# Substitutions in a minibinder against Acinetobacter TolA

The target is the TolA protein of Acinetobacter.

Target sequence: MIHKLLTLIILLSPLSYAENINITIPSTSIPQGISLERYNQLHLAYQRKAFAEKAGTHVEVAAKAKTVIDEDRSEKVRSDAQKVNAKAEAAAKARAERDAYQAKALVEQKVREDAANKKAEARKIASSAKRDFESKIINAWKIPDGFTEKKATAHIPLSNNGDVLSIVVATTEPQLRAGIEQAVRSAAPYPMPSDPEARSQARSFTASFTVK

Starting minibinder: SDEDAEDLAIHRFAEELARRAVERGEVTDPDEMVIAFWQGIEAARDQGLSFDDMIEELEEQLEAADPDDEELRSKLRVLIRMFREFREYKRAQA

Backbone model:
Amino acid sequence: MIHKLLTLIILLSPLSYAENINITIPSTSIPQGISLERYNQLHLAYQRKAFAEKAGTHVEVAAKAKTVIDEDRSEKVRSDAQKVNAKAEAAAKARAERDAYQAKALVEQKVREDAANKKAEARKIASSAKRDFESKIINAWKIPDGFTEKKATAHIPLSNNGDVLSIVVATTEPQLRAGIEQAVRSAAPYPMPSDPEARSQARSFTASFTVK
Amino acid sequence: SDEDAEDLAIHRFAEELARRAVERGEVTDPDEMVIAFWQGIEAARDQGLSFDDMIEELEEQLEAADPDDEELRSKLRVLIRMFREFREYKRAQA
Repeated sequence: MIHKLLTLIILLSPLSYAENINITIPSTSIPQGISLERYNQLHLAYQRKAFAEKAGTHVEVAAKAKTVIDEDRSEKVRSDAQKVNAKAEAAAKARAERDAYQAKALVEQKVREDAANKKAEARKIASSAKRDFESKIINAWKIPDGFTEKKATAHIPLSNNGDVLSIVVATTEPQLRAGIEQAVRSAAPYPMPSDPEARSQARSFTASFTVK
Repeated sequence: SDEDAEDLAIHRFAEELARRAVERGEVTDPDEMVIAFWQGIEAARDQGLSFDDMIEELEEQLEAADPDDEELRSKLRVLIRMFREFREYKRAQA
């Protein structure tokens, strides 16, 4: 086992990021009722009416003032109601847009999770296939005497059909390199997974050798 | 197949860059570097990582590496260069 090579690979392996996506959306109630401004205007209108009614000989003036106040109040009520409705519609639209955004984000998260699960399952299938590949190589192994405790690492790119495309062996021992290459080629073709994703992962086969 | 040809091209690319790094005296074992590069390619394929993501991670590992372990640091620098040059190779094919 080549420890420094394995350490470098382990450092690359931490590129898996744990995504912790917790989306909490605050629930916001739509305000109801009359604005403070409108409440104050209603209060002022009642005060004017009461004052006019206490003016002794001003009965005709009071009746005319009441009519003007009632007309002004009716227009103000209609205008304020339109503003409240417009604000409520804007708030409802903003909520609908936020809800649509959240729904889209949840769907996209589900798609990413499903894709990750499919890749994880394919990785398990590919790992099982690679163990079978190692067994085939071990059964074809014919290592010369004198290499006890020697180590090597090989990378063996395979075709989709399990044919050997190339062999790279990291060792300083020429006879060990030659023995590994012979075993790898003698064990071909390798039994490739039927699942295309697992097959793609199994095509890139790395093996570590320790002669015992 | 097109996949077979792509993997052979990756292999030859890695061999050439590893050979050059040995010629520069940056590393001693070109086969080790080819294997490390391939393992990076496999991790990127398995995890859907971009080459920029891989380079950034390797740069972080280089910064975290023992300053006195020059052998490891040299291997990391060569590996980063191999991914940078492969990224440019792939962009040129687009």

Every structure here is computed, and every statement about binding is inferred from those models rather than measured.

1. The first candidate changes the binder's D to F at position 7, in helix 1, and G to E at position 48, in a loop. D7 forms a salt bridge with the target's R203, while G48 only grazes its K119. The candidate is expected to be a stronger binder and becomes the incumbent. In a shifted pose, F7 lies against the target's P157, R203 and S204, and E48 pairs with K119. An aromatic ring can cover both proline and the aliphatic stem of arginine, which may outweigh the lost salt bridge, although either substitution could be responsible.

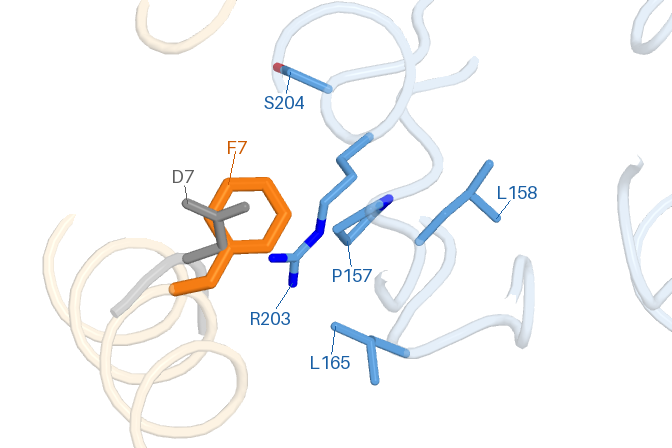
D to F at position 7, with the old side chain in gray, the new one in orange, and target residues including P157, R203 and S204 in blue. Dashes in these pictures mark polar contacts in a single prediction; only those that persist from model to model count as bonds in the text.

2. Next come H to K at position 11 and I to F at position 35. H11 hydrogen-bonds to the target's S166, and I35, in helix 2, rests on the target strand residues T153, A154, V168 and A170. A far weaker binder is expected, so the incumbent stays. The model cannot place this candidate reliably. Phenylalanine may be too bulky for the site isoleucine fills, but the new lysine could also be at fault.

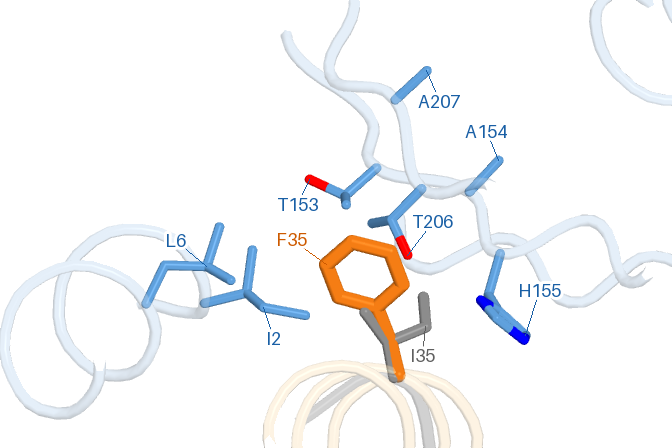
I to F at position 35, overlaid on the incumbent's pose, near target T153, A154 and H155.

3. This candidate has D to E at position 46 and L to V at position 72. D46 contacts the target's R123, with a backbone hydrogen bond, and L72, in helix 4, brushes the target's L5. Predicted binding is about the same, and the incumbent is kept. The pose moves, E46 only skims R123, and V72 has no lasting partner, suggesting that neither original contact matters much.

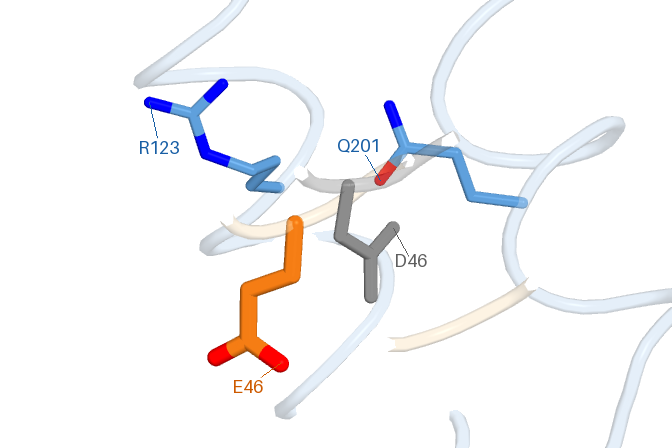
D to E at position 46, beside target R123 and Q201.

4. Here the substitutions are H to T at position 11 and A to E at position 43. H11 has its hydrogen bond to the target's S166, and A43 lightly touches the target's I9. The result is expected to be a far stronger binder, and both substitutions are carried forward. Yet T11 only grazes S166 and V168, and E43 makes no persistent contact, so the contacts do not explain the gain. Perhaps a smaller residue at 11 lets helix 1 settle more comfortably, but its effect is not isolated.

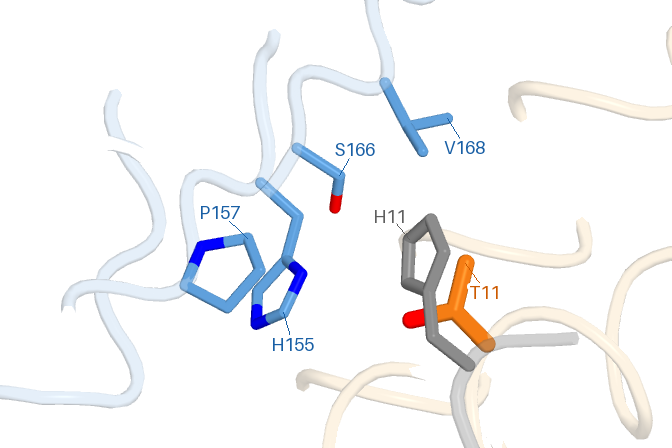
H to T at position 11, facing target H155, P157, S166 and V168.

5. D to G at position 31 is paired with Q to E at position 47, both in helix 2. D31 sits against the target's V168 and A170 and forms a salt bridge with R177, while Q47 has no regular partner. This one is expected to bind more weakly and is set aside. G31 retains only glancing contacts, E47 finds none, and the binder's Q39 and E42 lose the target's T206. The likeliest cost is at 31, where glycine removes the charge pair and may also loosen the helix.

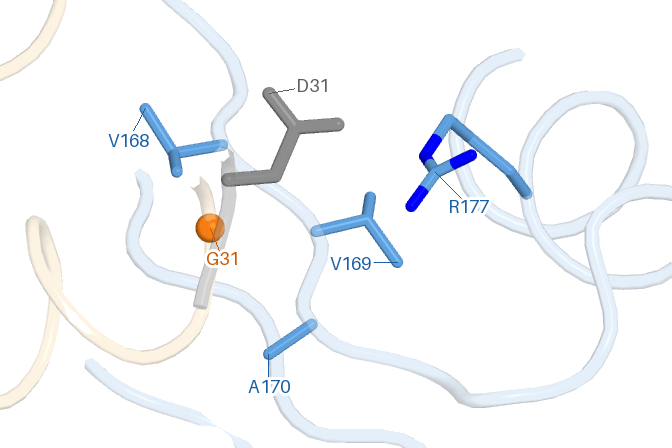
D to G at position 31, near target V168, V169, A170 and R177.

6. The candidate takes I to E at position 35 and Q to A at position 39. I35 covers the target's T153, A154 and V168 through A170, and Q39 leans on its L6 and T206. The expectation is a much weaker binder, leaving the incumbent in place. No dependable pose emerges. Burying a carboxylate on this largely nonpolar patch would be costly, and trimming Q39 may add to the loss. Both replacements for I35 point toward a need for aliphatic character and a close fit, though neither comes alone.

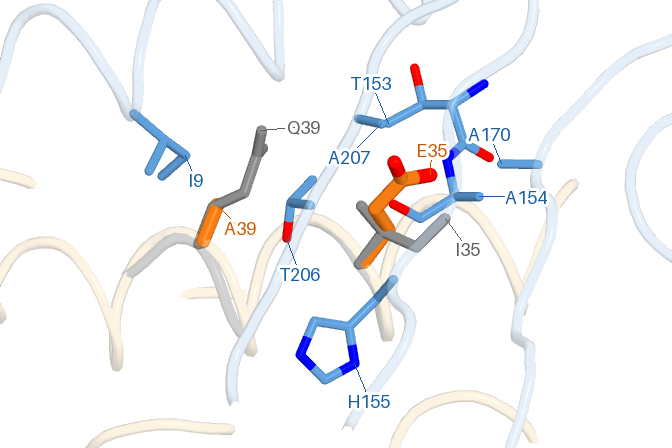
I to E at position 35 and Q to A at position 39, overlaid on the incumbent's pose, with target T153, A154, A170 and T206.

7. Now the binder receives A to I at position 14, in helix 1, and V in place of I at position 41, in helix 2. Neither original residue consistently reaches the target. The pair is expected to make a stronger binder, which becomes the incumbent. The new residues also stay off the interface, but the pose shifts. The binder's D4 gains a hydrogen bond to the target's N160 backbone while leaving L165, and its E42 trades hydrogen bonds to H155 and S204 for a salt bridge with K130. Repacking within the binder may alter how the two helices meet the target.

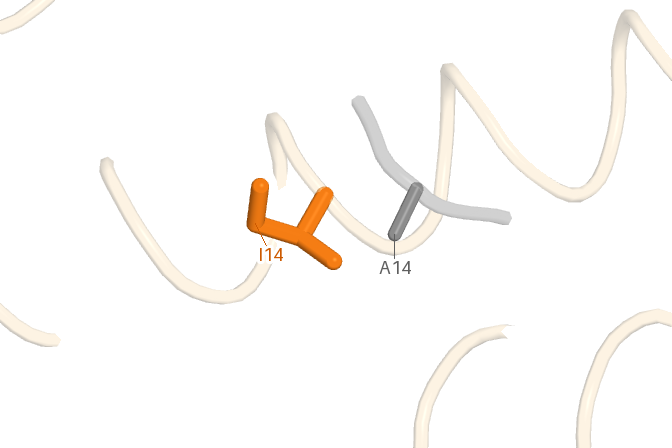
A to I at position 14, with no target residue close enough to be drawn.

8. E to Q at position 32 accompanies L to Y at position 76. E32 lies against the target's M1 and I2 and hydrogen-bonds to the I2 backbone, while L76 has no stable contact. The candidate is expected to be neither stronger nor weaker, and is not adopted. In the shifted pose Q32 merely brushes the target's A170, and Y76 finds no partner. The hold on the target's N-terminus appears dispensable.

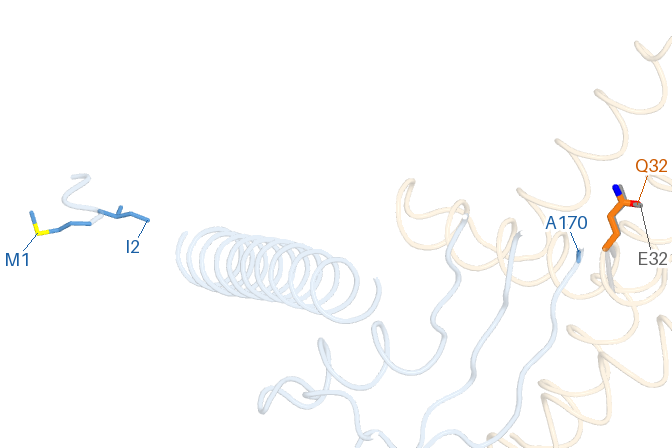
E to Q at position 32, with target M1, I2 and A170.

9. The next pair is D to L at position 4 and L to A at position 72. D4 touches the target's S159, hydrogen-bonds to the N160 backbone and pairs with R203, whereas L72 makes no regular contact. This is expected to be a far weaker binder, and the incumbent stands. Its placement on the target is unresolved. Leucine can supply neither of the aspartate's polar interactions, a plausible cause, although alanine at 72 might also destabilize the binder's fold.

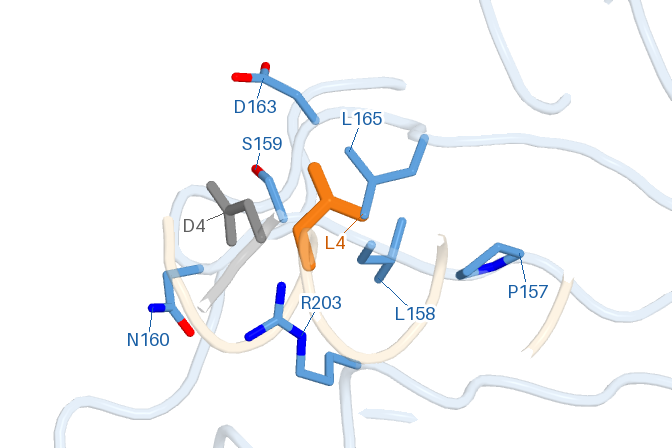
D to L at position 4, overlaid on the incumbent's pose, near target S159, N160 and R203.

10. This candidate carries F to I at position 7 and Q to F at position 47. F7 rests on the target's P157, R203 and S204, and Q47 remains unengaged. Weaker binding is predicted, so neither is kept. I7 contacts L165 and R203 but misses P157 and S204, while F47 grazes the target's K4. As the pose shifts, the binder's D4 loses its bond to N160 and E42 its salt bridge with K130. A branched side chain seems a poor stand-in for the flat ring.

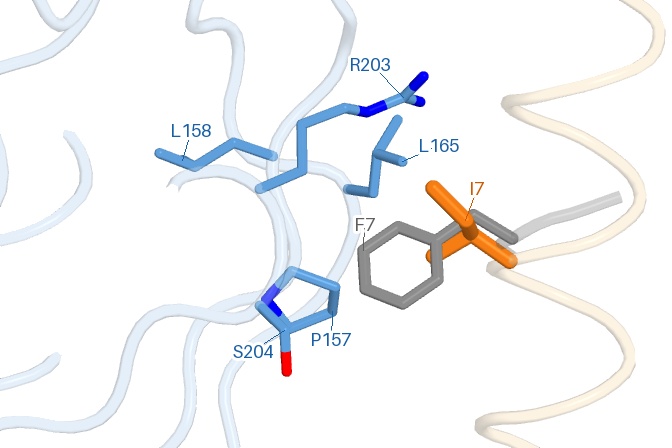
F to I at position 7, among target P157, L165, R203 and S204.

11. Methionine enters twice, as E to M at position 32 and Q to M at position 47. E32 holds the target's M1 and I2, and Q47 has no steady partner. An equally strong binder is expected, more or less, and the incumbent remains. The pose moves, with M32 just reaching the target's A170 and M47 making no lasting contact. Again the N-terminal contacts go at little apparent cost.

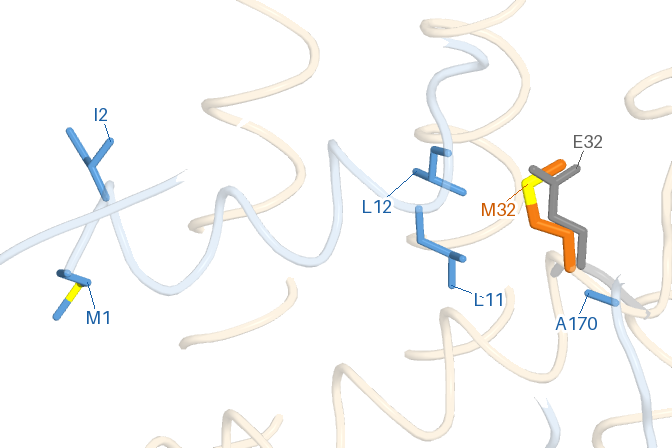
E to M at position 32, with target residues including M1, I2 and A170.

12. F to I at position 7 returns, this time with D to E at position 46. F7 spans the target's P157, R203 and S204, and D46 skims its R123. The candidate is expected to be a weaker binder and is dropped. E46 behaves much like D46, while I7 again exchanges P157 and S204 for L165, and the binder's D4 again loses N160. Since E46 was tolerated in candidate 3, the repeated decline points to the missing phenylalanine.

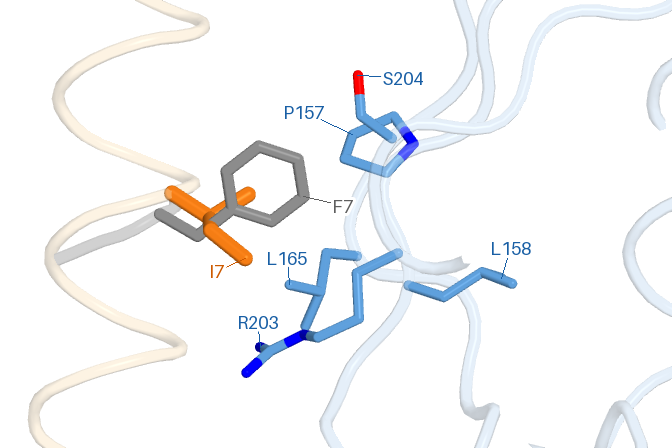
F to I at position 7, shown with target P157, L165, R203 and S204.

13. Here we have L to F at position 8, in helix 1, and L to T at position 49, in a loop. L8 marginally contacts the target's L165, and L49 has no consistent contact. Expected binding hardly changes, so the incumbent is retained. In a shifted pose F8 presses against L165 and the binder's T11 reaches the target's P157, while T49 stays free. Extra packing here evidently need not improve the prediction.

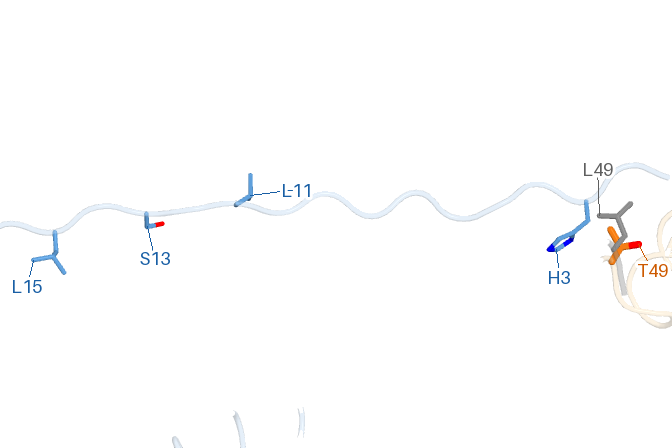
L to T at position 49, near target H3, L11, S13 and L15.

14. W to S at position 38, in helix 2, comes with D to M at position 53, in helix 3. W38 lies against the target's H155, and D53 is unengaged. These are expected to give a weaker binder and are not carried forward. S38 still touches H155 and even hydrogen-bonds to it, while M53 has no partner. However, the pose shifts, the binder's D31 loses the target's A170, and I35 loses A154. Tryptophan's bulk probably helps seat helix 2 in a way a small polar group cannot.

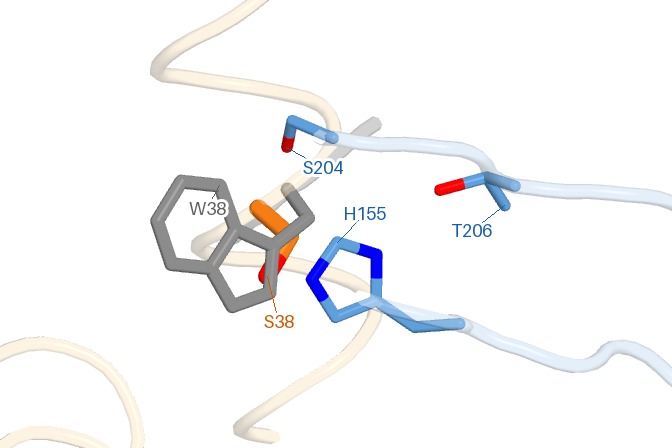
W to S at position 38, beside target H155, S204 and T206.

15. The substitutions are E to D at position 3 and E to G at position 48. E3 hydrogen-bonds to the target's N160, and E48 now forms a salt bridge with its R123. The candidate is expected to be a comparable binder, and the incumbent holds. With the pose shifted, D3 keeps N160 and adds a salt bridge to R203. G48 loses contact, but the binder's D46 takes over R123, so neighboring acids may compensate for one another.

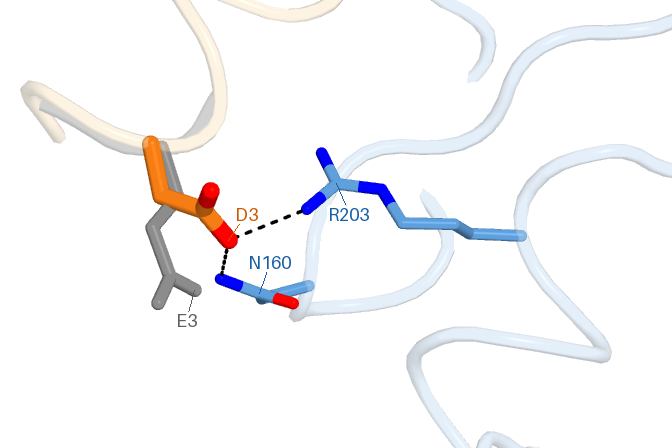
E to D at position 3, next to target N160 and R203.

The best design overall is candidate 7, which combines F7, T11, I14, V41, E43 and E48. It has a confidently modelled interface and is expected to be a far stronger binder than the starting design.

Final sequence: SDEDAEFLAITRFIEELARRAVERGEVTDPDEMVIAFWQGVEEARDQELSFDDMIEELEEQLEAADPDDEELRSKLRVLIRMFREFREYKRAQA

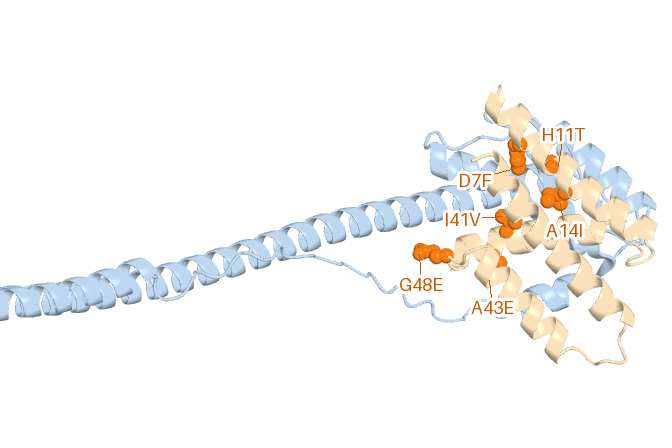
The whole final complex, with the target in pale blue, the binder in pale orange and the side chains that differ from the start as orange spheres.

The predictions favor a binder that covers the target's strands with well-fitted nonpolar side chains and flanks them with acids. On helix 2, that means isoleucine at 35 over the target's T153, A154 and V168 through A170, a large aromatic at 38 against H155, and aspartate at 31 for R177. On helix 1, they favor phenylalanine at 7 over P157 and R203, aspartate at 4 for N160 and R203, and threonine at 11. Binder acids near the target's K130 and R123 suit the surface too, though the one facing R123 appears interchangeable. I14, V41 and E43 are worth keeping despite having no steady target contact, while position 32 is permissive.

The changes to avoid are charge or extra bulk at 35, a hydrophobe at 4, glycine at 31, isoleucine at 7, a small residue at 38 and possibly lysine at 11. Because the substitutions come in pairs, these preferences are inferences, with the best support for the ring at position 7.